# Mutations of a nanobody designed against a DUF2695 domain-containing protein

The target was a DUF2695 domain-containing protein from Actinomycetes, possibly a single domain of it.

Target sequence: MDRELIENEAEQILLESSHALLTPKPGECLVCYVDRQFAEFGCDNTHRFAMAYRDHAAPRATALLQRLSVLGACCCDCEMFMNAFHPASRLWTGGYWQPGSDGYDTWVDAEPPARMPPCAGVRRGSVQPCANWDAAR

Starting nanobody, numbered sequentially like the target and not by an antibody scheme: QVQLQESGGGLVQAGGSLRLSCAASGTNFRLLVFGWYRQAPGKERELVAGIIGSGFTVYADSVKSRFTISRDNAKNTVYLQMNSLKPEDTAVYYCAARGIFAEEPEYWGQGTQVTVSS

All structures and binding effects described here were computed, and none was measured.

## Val33→Ile

For the Val33→Ile design, the predicted strength of binding grew, and it became the current lead. Both side chains, in CDR1, rested against Leu14 of a target helix, and the extra carbon of isoleucine may have filled this hydrophobic contact more completely.

Changes elsewhere were mixed. Binder Leu31 exchanged target Arg48 for Asp44, and binder Leu47 gained a backbone hydrogen bond to target Asn8. Binder Arg30 lost its hydrogen bond to the target's Glu40 backbone, binder Phe56 left target Ile13, and binder Glu44 approached the like-charged target Glu7.

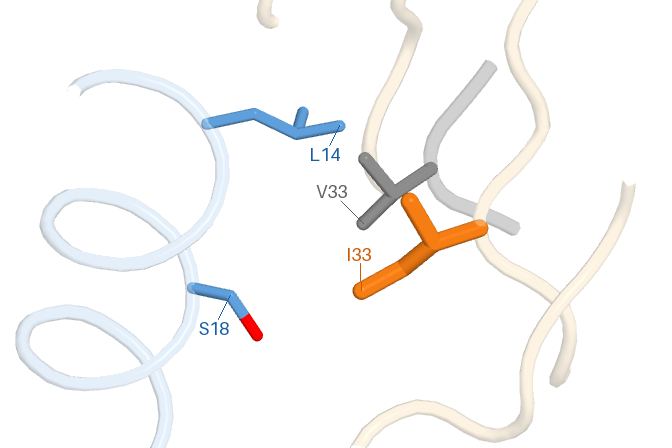
Val33→Ile beside target Leu14 and Ser18, with the old side chain in gray, the new one in orange and target residues in blue. Only one of the repeated predictions is pictured each time, with dashes for its possible hydrogen bonds; the text counts only contacts that most of the models share.

## Leu31→Tyr

Leu31→Tyr amounted to a downgrade in predicted binding and was not kept. In CDR1, leucine had contacted target Phe41 and Asp44, whereas tyrosine retained only Phe41. Binder Leu47 and Ile52 lost their contacts with target Leu14 and Phe41, respectively, and binder Ser54 lost a hydrogen bond to target Glu40. The bulky ring may have displaced these neighbors, at a cost not offset by new contacts from binder Phe56 to target Ile13 and binder Arg98 to target Ser18.

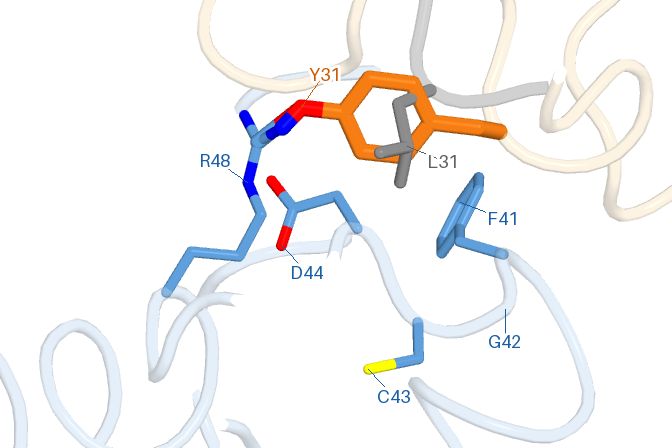
Leu31→Tyr with target Phe41, Asp44 and Arg48.

## Leu31→Val

With Leu31→Val, computed affinity held roughly steady, and the current lead was retained. The shorter valine only grazed target Phe41 and Arg48. Binder Arg45 gained a contact with target Ile6, and binder Glu44 moved away from target Glu7, which may have compensated. Position 31 appeared to tolerate a smaller side chain better than a larger one.

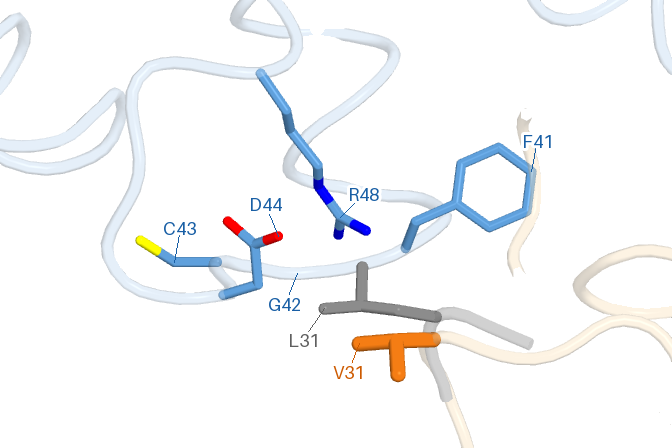
Leu31→Val with target Phe41, Asp44 and Arg48.

## Ser54→Asn

The Ser54→Asn design was predicted to bind more loosely than the current lead and was set aside. Serine in CDR2 had formed both backbone and side-chain hydrogen bonds with target Glu40, and asparagine kept only the backbone bond. Binder Ile52 also lost target Phe41, while binder Phe56 gained target Ile13. Asparagine can donate hydrogen bonds, but the short serine hydroxyl was probably better placed for this carboxylate.

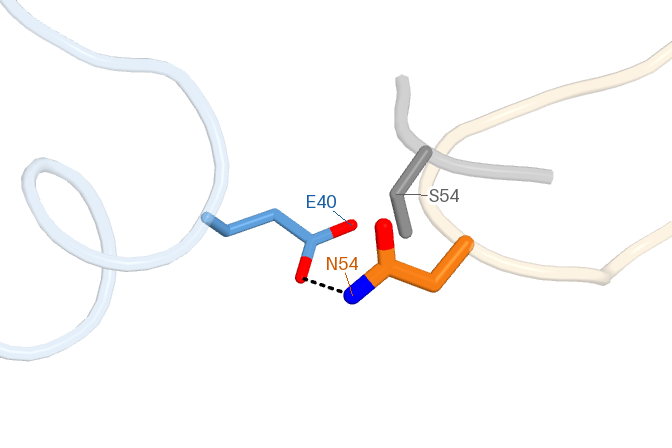
Ser54→Asn with target Glu40.

## Arg30→Ile

Arg30→Ile rendered the binder far less potent in predicted binding and was dropped. In the current lead, this CDR1 arginine only brushed the target stretch from Phe38 to Gly42, and the mutant could not be placed reliably on the target. Such light contacts did not explain so large an effect. A long, positive side chain may have suited the surface around acidic Glu40 better than a branched hydrocarbon.

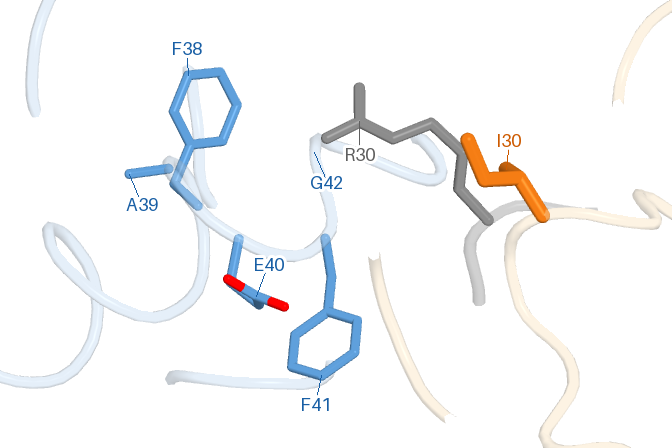
Arg30→Ile near the target stretch from Phe38 to Gly42.

## Ile100→Ser

The modelled affinity of the Ile100→Ser design was far below that of the current lead, which stayed in place. This CDR3 isoleucine had nestled among target Leu22, Phe41, Arg48 and Phe49, a largely hydrophobic patch. No dependable binding arrangement emerged with serine, presumably because a small, polar side chain left the patch unfilled.

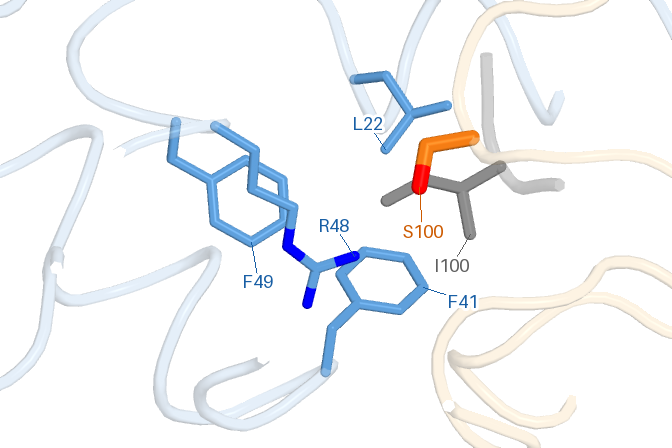
Ile100→Ser with target Leu22, Phe41, Arg48 and Phe49.

## Gly50→Pro

For the Gly50→Pro design, the expected strength of binding shrank sharply, and the mutation was discarded. Gly50, at the start of CDR2, had made only glancing contact with target Leu14, and the position of the mutant on the target was uncertain. Proline restricts the backbone and lacks an amide hydrogen, so it may have distorted the strand or crowded the target helix.

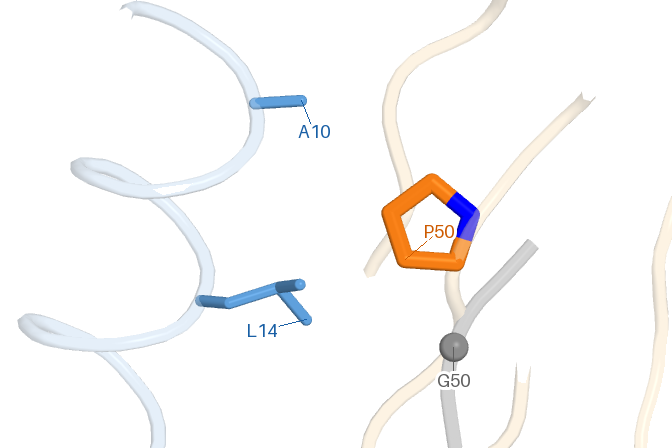
Gly50→Pro with target Ala10 and Leu14.

## Gly50→Lys

Gly50→Lys was a severe downgrade to computed binding and was not adopted. Where glycine had skimmed target Leu14, lysine yielded no trustworthy complex. A long, charged side chain probably could not fit against this hydrophobic part of the helix, even with acidic target Glu11 nearby.

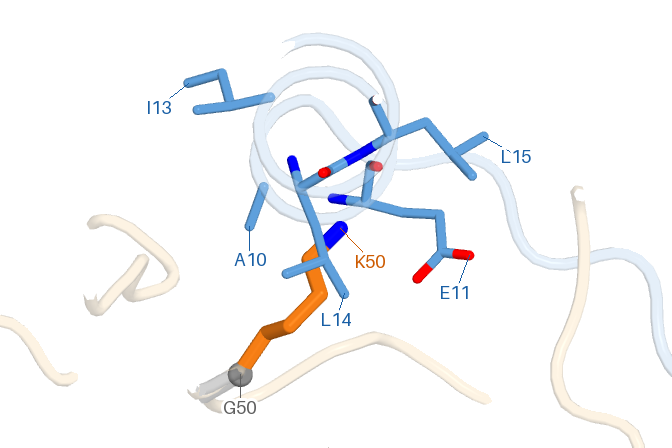
Gly50→Lys laid onto the earlier design's pose, with target Ala10, Glu11, Ile13, Leu14 and Leu15.

## Arg98→Tyr

As a result of Arg98→Tyr, predicted affinity fell steeply, leaving the current lead unchanged. Arg98 in CDR3 had formed a salt bridge with target Glu11, and the tyrosine design had no well-defined binding mode. A rigid, neutral ring may have been a poor substitute for a flexible, positive side chain along this acidic helix, although charge and shape effects could not be separated.

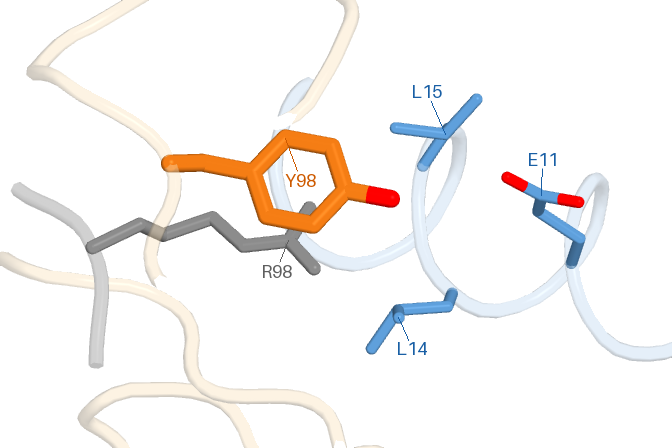
Arg98→Tyr with target Glu11, Leu14 and Leu15.

## Ile100→Leu

The Ile100→Leu design was predicted to bind more tightly than the current lead and replaced it, now carrying Val33→Ile + Ile100→Leu. Leucine kept the contacts with target Leu22, Phe41 and Phe49 but gave up Arg48. Binder Arg30 gained hydrogen bonds to the backbone of target Ala39 and Glu40 and came to lie against Phe41. Moving the side-chain branch outward preserved hydrophobic bulk and may have let CDR3 and CDR1 settle better around Phe41.

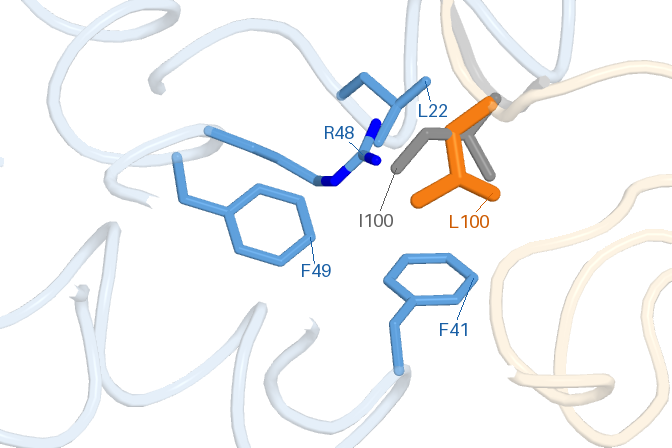
Ile100→Leu with target Leu22, Phe41, Arg48 and Phe49.

## Leu100→Glu

Leu100→Glu made the design a much weaker binder in the models, so leucine was kept. Leucine had lain against target Leu22, Phe41 and Phe49, whereas the glutamate design could not be positioned with confidence. Burying a carboxylate among these residues was probably costly despite the nearby target Arg48. As with serine, the result suggested that this site needed a nonpolar side chain.

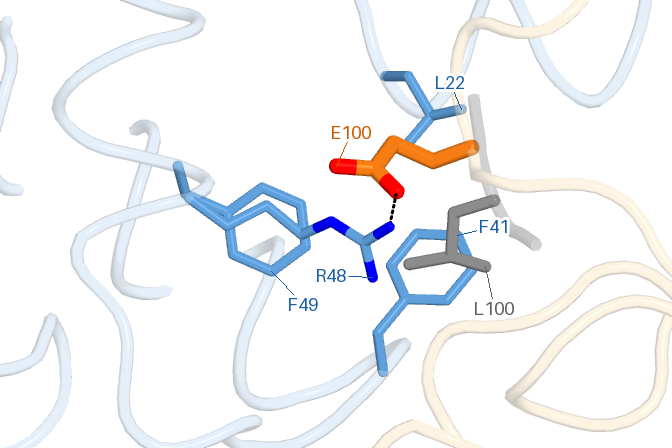
Leu100→Glu with target Leu22, Phe41, Arg48 and Phe49.

## Glu104→Ile

The computed affinity of the Glu104→Ile design was about the same as that of the current lead, and the mutation was not carried forward. This CDR3 glutamate had no persistent target contact, and isoleucine only brushed target Asp2 and Glu4, which offered little hydrophobic surface. Binder Arg98 traded its salt bridge with target Glu11 for a hydrogen bond to Ser18, and binder Leu47 lost its backbone hydrogen bond to target Asn8. Position 104 appeared peripheral.

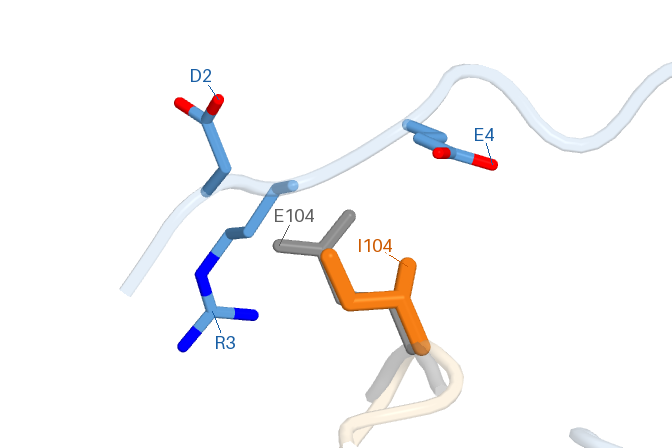
Glu104→Ile with target Asp2, Arg3 and Glu4.

## Gly99→Asp

For the Gly99→Asp design, the predicted strength of binding rose, and it became the current lead, with Ile33 and Leu100 retained. Glycine in CDR3 had made no stable contact, whereas aspartate formed a salt bridge with target Arg48. Pairing this charge at the rim of the hydrophobic patch plausibly accounted for the gain. Binder Arg98 lost its salt bridge with target Glu11, suggesting that this particular pairing was not essential.

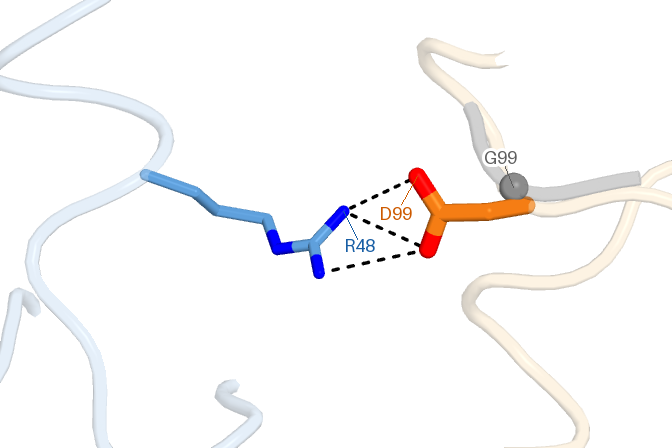
Gly99→Asp with target Arg48.

## Gly50→Ala

Gly50→Ala was roughly neutral for modelled binding, and the current lead kept its glycine. The added methyl group turned a glancing contact with target Leu14 into a firm one, and the salt bridge from binder Arg98 to target Glu11 returned. These additions brought no clear benefit. Taken with proline and lysine, the result suggested that the site accepted only small residues that left the backbone undisturbed.

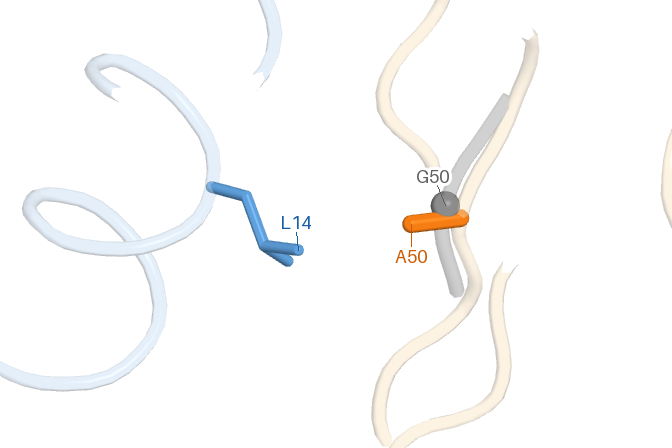
Gly50→Ala with target Leu14.

## Asp99→Trp

With Asp99→Trp, expected affinity decreased sharply, and aspartate was retained. The mutation removed the carboxylate that had paired with target Arg48, and no reliable complex was obtained. Because glycine had been tolerated here without a salt bridge, the bulk of tryptophan probably also mattered, perhaps by disturbing the adjacent binder Leu100 and Phe101.

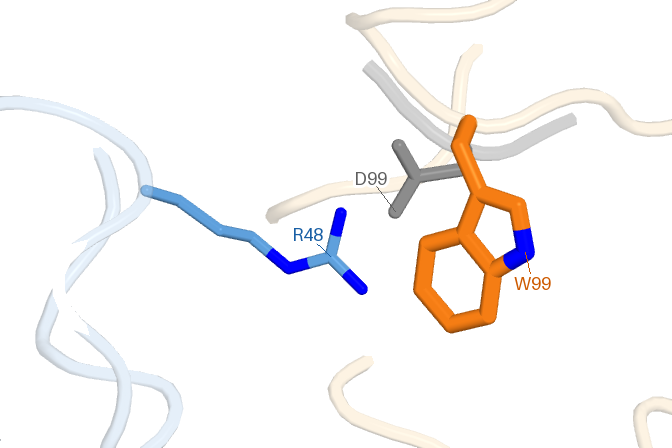
Asp99→Trp with target Arg48.

## The final design and what the predictions favored

The best design carried Val33→Ile + Gly99→Asp + Ile100→Leu. It was predicted to bind far better than the starting nanobody, although its modelled interface was only moderately certain.

Final sequence: QVQLQESGGGLVQAGGSLRLSCAASGTNFRLLIFGWYRQAPGKERELVAGIIGSGFTVYADSVKSRFTISRDNAKNTVYLQMNSLKPEDTAVYYCAARDLFAEEPEYWGQGTQVTVSS

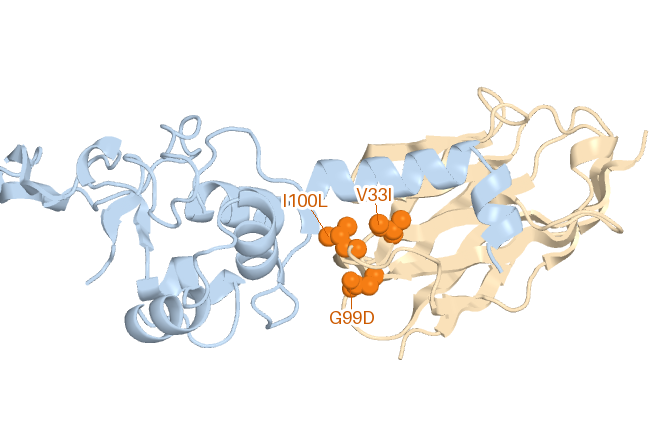
The whole final complex, with the target in pale blue, the binder in pale orange and the side chains that differ from the start as orange spheres.

The predictions favored hydrophobic coverage of two adjoining target surfaces. On the helix face from Ala10 to Leu21, binder Ile33, Leu47, Ile52 and Val58 surrounded target Leu14, with binder Phe56 against target Ser17 and Leu21. On the patch formed by target Leu22, Phe41 and Phe49, binder Leu31, Leu100 and Phe101 supplied the cover. Isoleucine was preferred to valine at binder position 33, and leucine to isoleucine at 100. Positions 47, 52, 56, 58 and 101 were never mutated, so their roles were inferred from contacts alone.

Around these surfaces, the models favored well-placed polar groups on the binder: Asp99 opposite target Arg48, Ser54 at target Glu40, and Arg30 along the target backbone at Ala39 and Glu40. They also favored keeping Arg98, although its target partner varied, and the untested Tyr37 hydrogen-bonded to target Glu11.

The changes to avoid in the binder, by these predictions, were polar or charged residues at 100, large rings at 31, 98 or 99, isoleucine at 30 and asparagine at 54. Position 50 was best left as glycine or alanine.